Swapping side chains on a nanobody against glucose-1-phosphate adenylyltransferase

The target is a bacterial glucose-1-phosphate adenylyltransferase: MHETLTVILAGGMGSRLAPLTQDRAKPAVPFGGKYRIIDFTLSNCLHSGLRRILVLTQYKSHSLQKHLRDGWSIFNPELGEYITAVPPQMRKGETWYEGTADAIYQNLWLLTRSEAKYVVVLSGDHIYRMDYKPMLQQHKKTGADLTIACMKVLVEEASSFGVMDTDESRKIVSFQEKPTEPPTLADDPDKSLASMGIYIFSMDALTKALEDDALNERSSHDFGHDIILALSTVRKCMPISWF

The starting nanobody, numbered sequentially like the target: DVQLVESGGGLVQAGGSLRVSCAASGRTSSIVAMGWFRQAPGKEREFVAAIIWEVGDTYYADSVKGRFTISRDSAKNTVYLQMNSLKPEDTAVYYCAAANFAMSSQLGRASSYHYWGQGTQVTVSS

All structures and binding outcomes here came from computer predictions, not from measurements.

The first candidate, F101V in CDR3, was predicted to bind far more weakly than the starting design. The binder's Phe101 had nestled against the target's His126, Tyr128, Met151 and Met196, and with valine there, the complex could not be placed reliably. Valine was probably too short to fill this aromatic and sulfur-rich patch. The starting design remained the template, the best design so far and the base for the next swap.

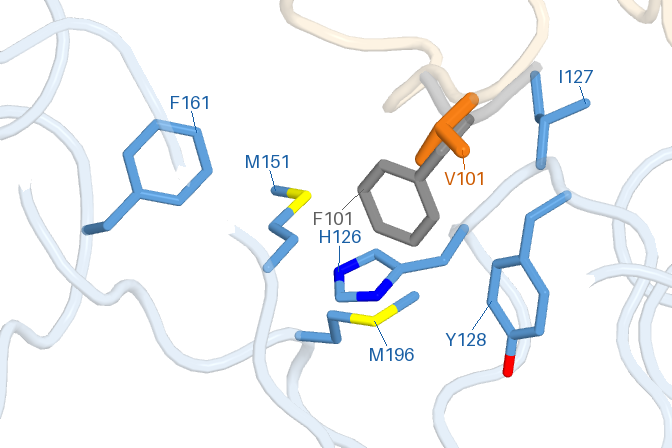
F101V near the target's His126, Tyr128, Met151 and Met196, with the old side chain gray, the new one orange and target residues blue. Dashes in these pictures mark polar contacts in a single prediction; the text follows the consensus of the predictions, so the two can differ.

S29T in CDR1 left predicted binding about the same. Ser29 had made a backbone hydrogen bond with the target's Arg129, whereas threonine only grazed the target's Phe243. That bond seemed dispensable, and the template kept its serine.

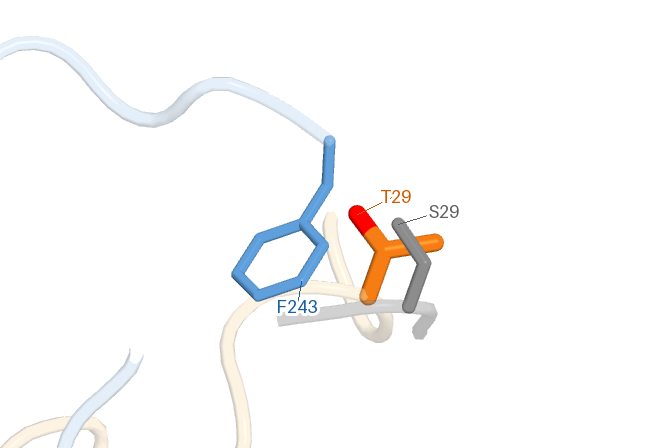
S29T beside the target's Phe243.

With D57L in CDR2, the nanobody was predicted to bind more tightly. Asp57 had just brushed the target's Ile37, and leucine settled against it. Replacing a charge with a hydrocarbon side chain plausibly suited this nonpolar neighbor. This candidate became the template.

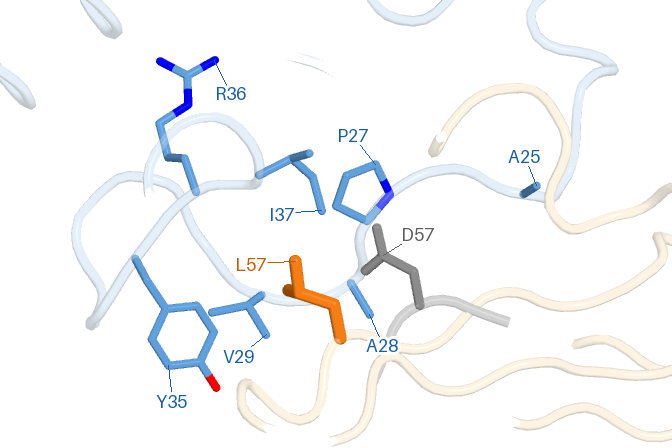
D57L with the target's Val29, Tyr35 and Ile37.

A102V+R109S, both in CDR3, was also predicted to bind more tightly. Val102 kept alanine's backbone hydrogen bond to the target's Ile127 and added nonpolar contact with that same residue. Position 109 had no lasting contact in either the template or the candidate. The nanobody repositioned, bringing its Val55 onto the target's Phe31 and its Leu57 off Ile37. The valine at 102 offered the simplest explanation, but neither swap was tested alone. Both were carried forward.

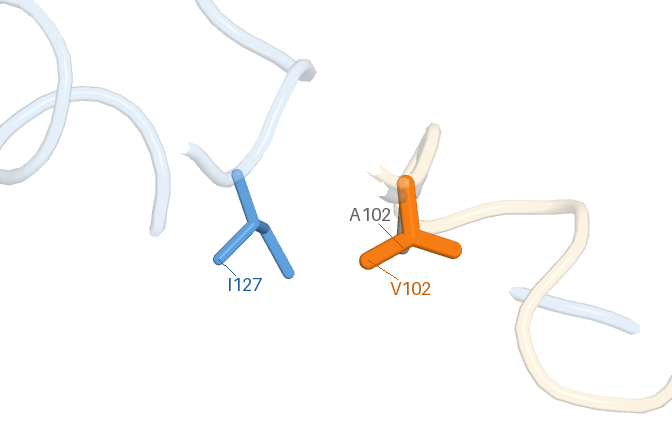
A102V next to the target's Ile127.

Weaker binding was predicted for R27E+F101L. In CDR1, Arg27 had lightly touched the target's Ile240, and glutamate found no regular partner. Leu101 still reached the target's Tyr128 and Met196 but lost His126 and Met151, while a change in seating put the binder's Leu57 against the target's Leu17. Poorer coverage of the patch around 101 was a likely cause, though the charge reversal at 27 could have contributed. Both swaps were dropped.

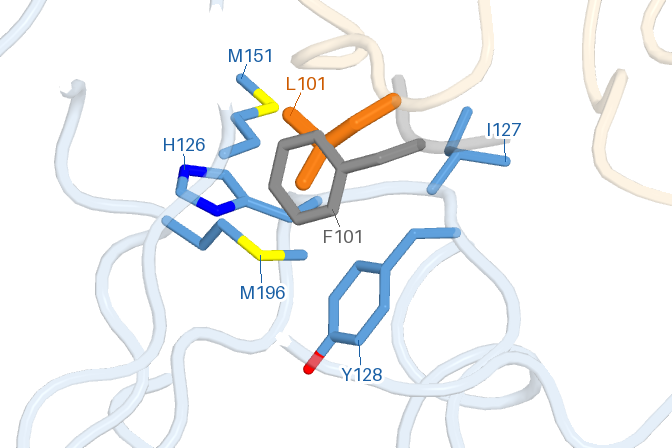
F101L among the target's His126, Tyr128, Met151 and Met196.

L57F made no real difference to predicted binding. In the template, Leu57 rested on the target's Val29. Phenylalanine instead met the target's Tyr35 and Ile37, and the binder's Val55 left Phe31 as the nanobody moved. The larger ring apparently traded one set of nonpolar contacts for another, so leucine stayed.

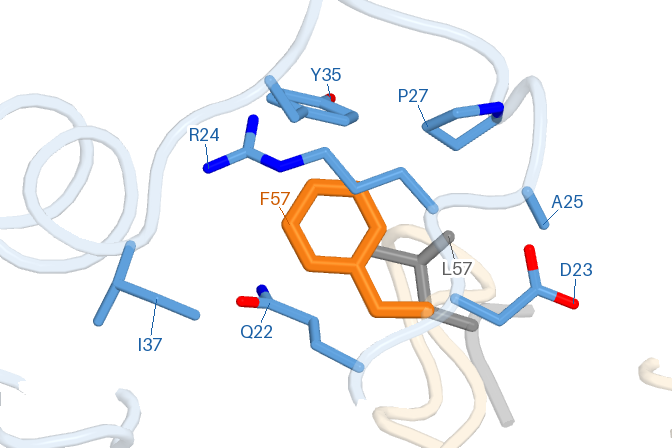
L57F near the target's Pro27, Tyr35 and Ile37.

The next candidate, N100Y in CDR3, was predicted to bind more tightly. Asn100 had lain against the target's Trp242, and tyrosine lay against the neighboring Phe243, although the binder's Val55 lost its contact with Phe31. A broad ring may have matched this aromatic end of the target better than a small amide did. Tyr100 joined the template.

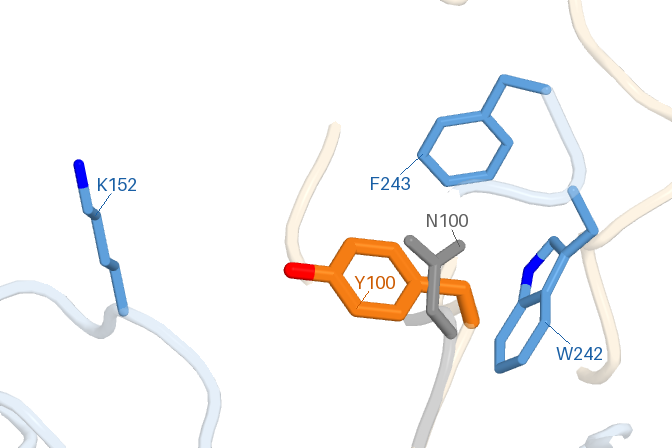
N100Y with the target's Trp242 and Phe243.

Predicted binding held steady with V55I in CDR2. Isoleucine retained valine's contact with the target's Phe40 and extended to Tyr35. The nanobody also resettled, so that its Phe47 met the target's Leu20 and its Tyr100 left Phe243. These gains and losses may have canceled out, and the template was unchanged.

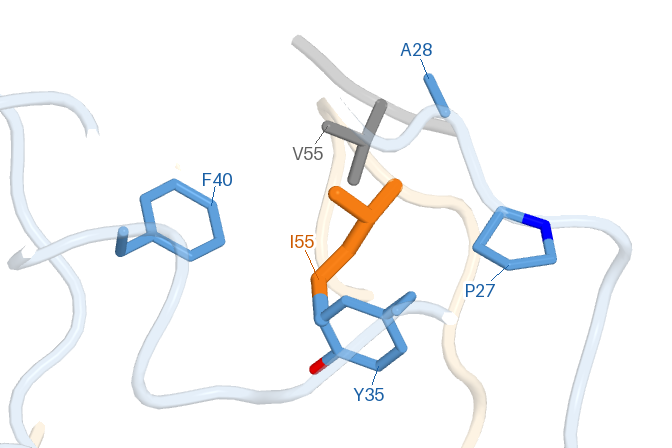
V55I with the target's Tyr35 and Phe40.

T58I+F101M was predicted to bind far more weakly. In CDR2, Thr58 had skimmed the target's Lys26 and Ala28, and isoleucine formed a backbone hydrogen bond with Ala28. Met101 kept all of phenylalanine's partners and reached the target's Trp242, as did the binder's Tyr100. However, the binder's Met103 lost the target's Phe161, and its Ser104 lost a hydrogen bond to the backbone of the target's Asp125. The contacts alone did not explain so large a drop. Flexible methionine may have supported CDR3 less well than a rigid ring, but the swap at 58 could not be cleared of blame. Neither was kept.

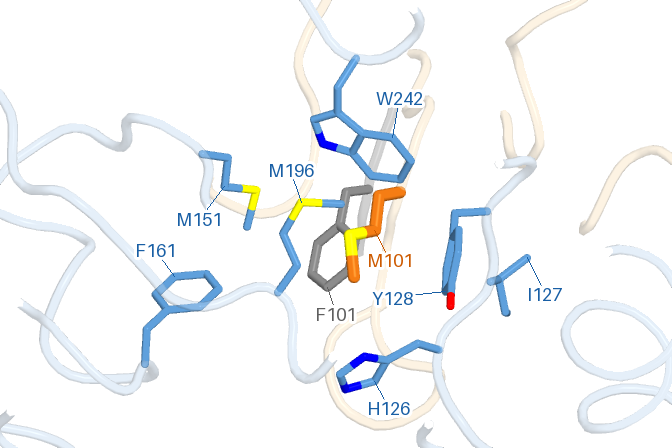
F101M surrounded by the target's His126, Tyr128, Met151, Met196 and Trp242.

S29F was predicted to bind about as tightly as the template. Ser29 by now only brushed the target's Arg129, while Phe29 made a backbone hydrogen bond to it and leaned on the target's Trp242 and Phe243. The nanobody shifted and its Tyr100 lost Phe243, suggesting that the two binder rings competed for the same surface. Serine remained.

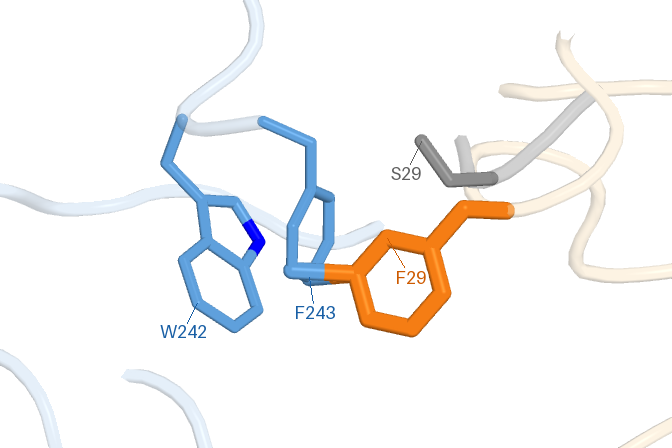
S29F beside the target's Trp242 and Phe243.

S105D in CDR3 likewise left predicted binding essentially unchanged. Ser105 had no persistent partner in the template, and aspartate merely grazed the target's Leu20 as the nanobody moved. The new charge formed no salt bridge, and the swap was set aside.

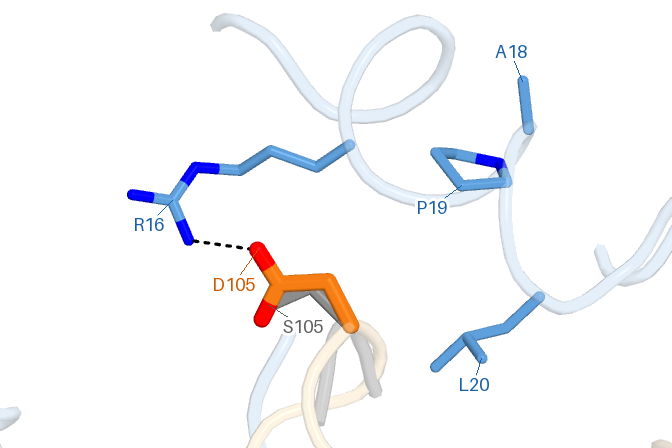
S105D near the target's Arg16 and Leu20.

For Y115D, at the end of CDR3, the prediction was weaker binding. Neither tyrosine nor aspartate held a contact with the target, though the nanobody's placement changed and its Phe101 gained the target's Trp242. Direct contacts did not account for the loss, and Tyr115 may instead have helped shape the loop. The template kept it.

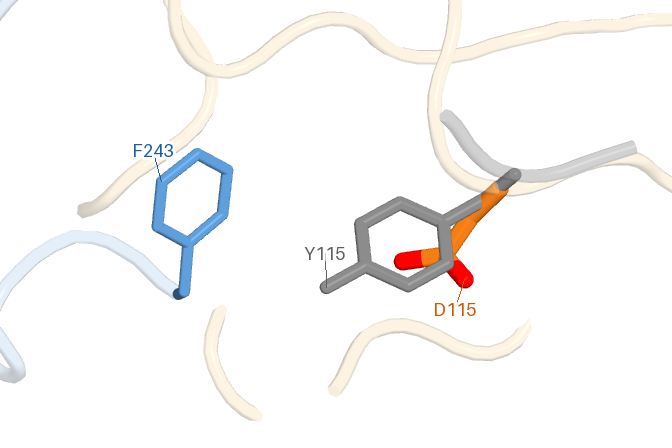
Y115D with the target's Phe243.

V55I+M103S was predicted to bind more tightly. Ile55 again added the target's Tyr35 to its contact with Phe40. In CDR3, Met103 had rested on the target's His126 and Phe161, and serine exchanged those contacts for a hydrogen bond to the target's Asp125. The nanobody adjusted, bringing its Tyr100 onto Trp242. Since V55I alone had made no difference on this same template, the gain pointed to M103S, by itself or together with Ile55. A small hydroxyl plausibly suited the acidic Asp125 better than methionine had. Both swaps entered the template.

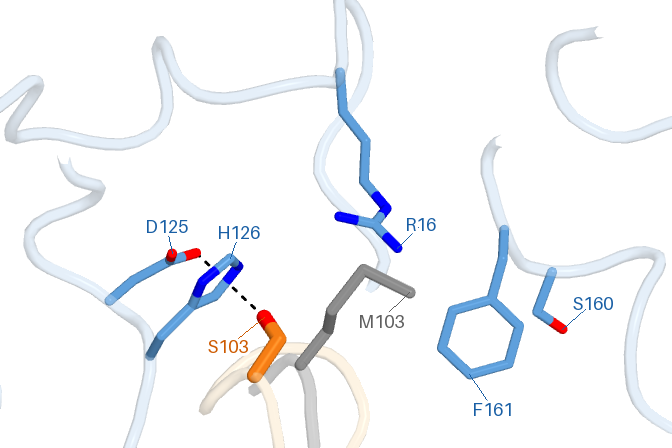
M103S with the target's Asp125, His126 and Phe161.

R27A+Y100F came out level with the template in predicted binding. Arg27 had only glanced off the target's Phe243, and alanine made no regular contact. Tyr100 had sat against the target's Trp242, whereas phenylalanine, with the nanobody reseated, lightly touched Ile127, Tyr128 and Trp242. Neither the arginine's charge nor the tyrosine's hydroxyl appeared essential, though their effects were not separated. The template stood.

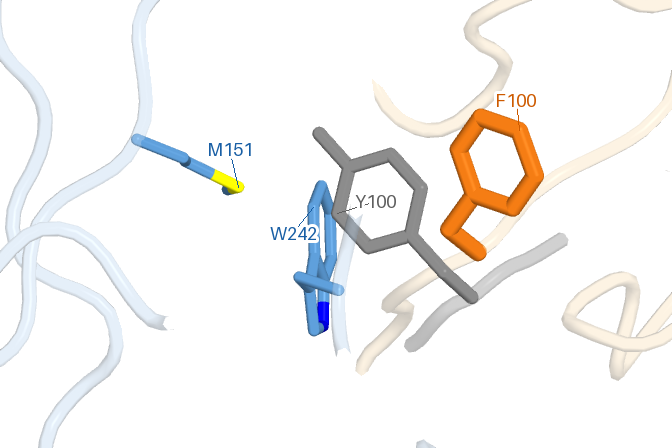
Y100F near the target's Met151 and Trp242.

The best design overall carried V55I+D57L+N100Y+A102V+M103S+R109S. It was predicted to bind far more tightly than the starting nanobody, with a confidently modelled interface.

Its sequence was: DVQLVESGGGLVQAGGSLRVSCAASGRTSSIVAMGWFRQAPGKEREFVAAIIWEIGLTYYADSVKGRFTISRDSAKNTVYLQMNSLKPEDTAVYYCAAAYFVSSSQLGSASSYHYWGQGTQVTVSS

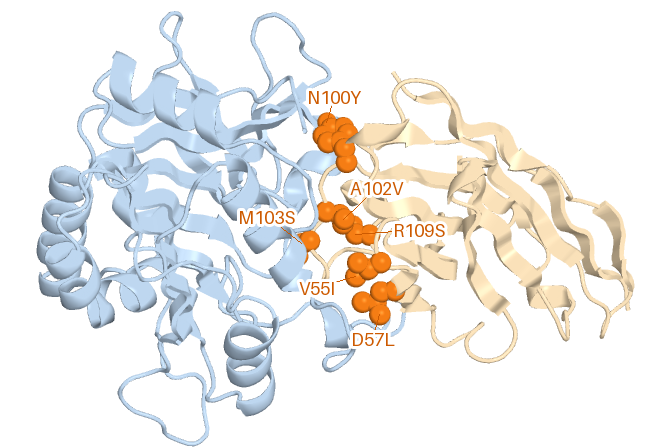
The whole final complex, with the target pale blue, the binder pale orange and the side chains that differ from the start shown as orange spheres.

Against this target, the predictions favored a CDR3 anchored along the stretch from the target's Asp125 to Tyr128. Phenylalanine at binder position 101 covered the target's His126, Tyr128, Met151 and Met196, and an aromatic ring at 100 suited the area around Trp242. The best design had a small branched side chain at 102 against the target's Ile127, with a backbone hydrogen bond beneath it, and serines at 103 and 104 bonding to Asp125. In CDR2, the predictions favored nonpolar side chains, with Ile52 and Ile55 on the target's Phe40, Ile55 also on Tyr35, and leucine in place of aspartate at 57.

The clearest thing to avoid was replacing Phe101, since every candidate that did so was predicted to bind more weakly, although only valine was tested alone. Aspartate at 115 was also disfavored despite lying outside the direct contacts. Extra bulk at 29 or 57, or at 55 on its own, brought no predicted gain, as new contacts there came with losses elsewhere.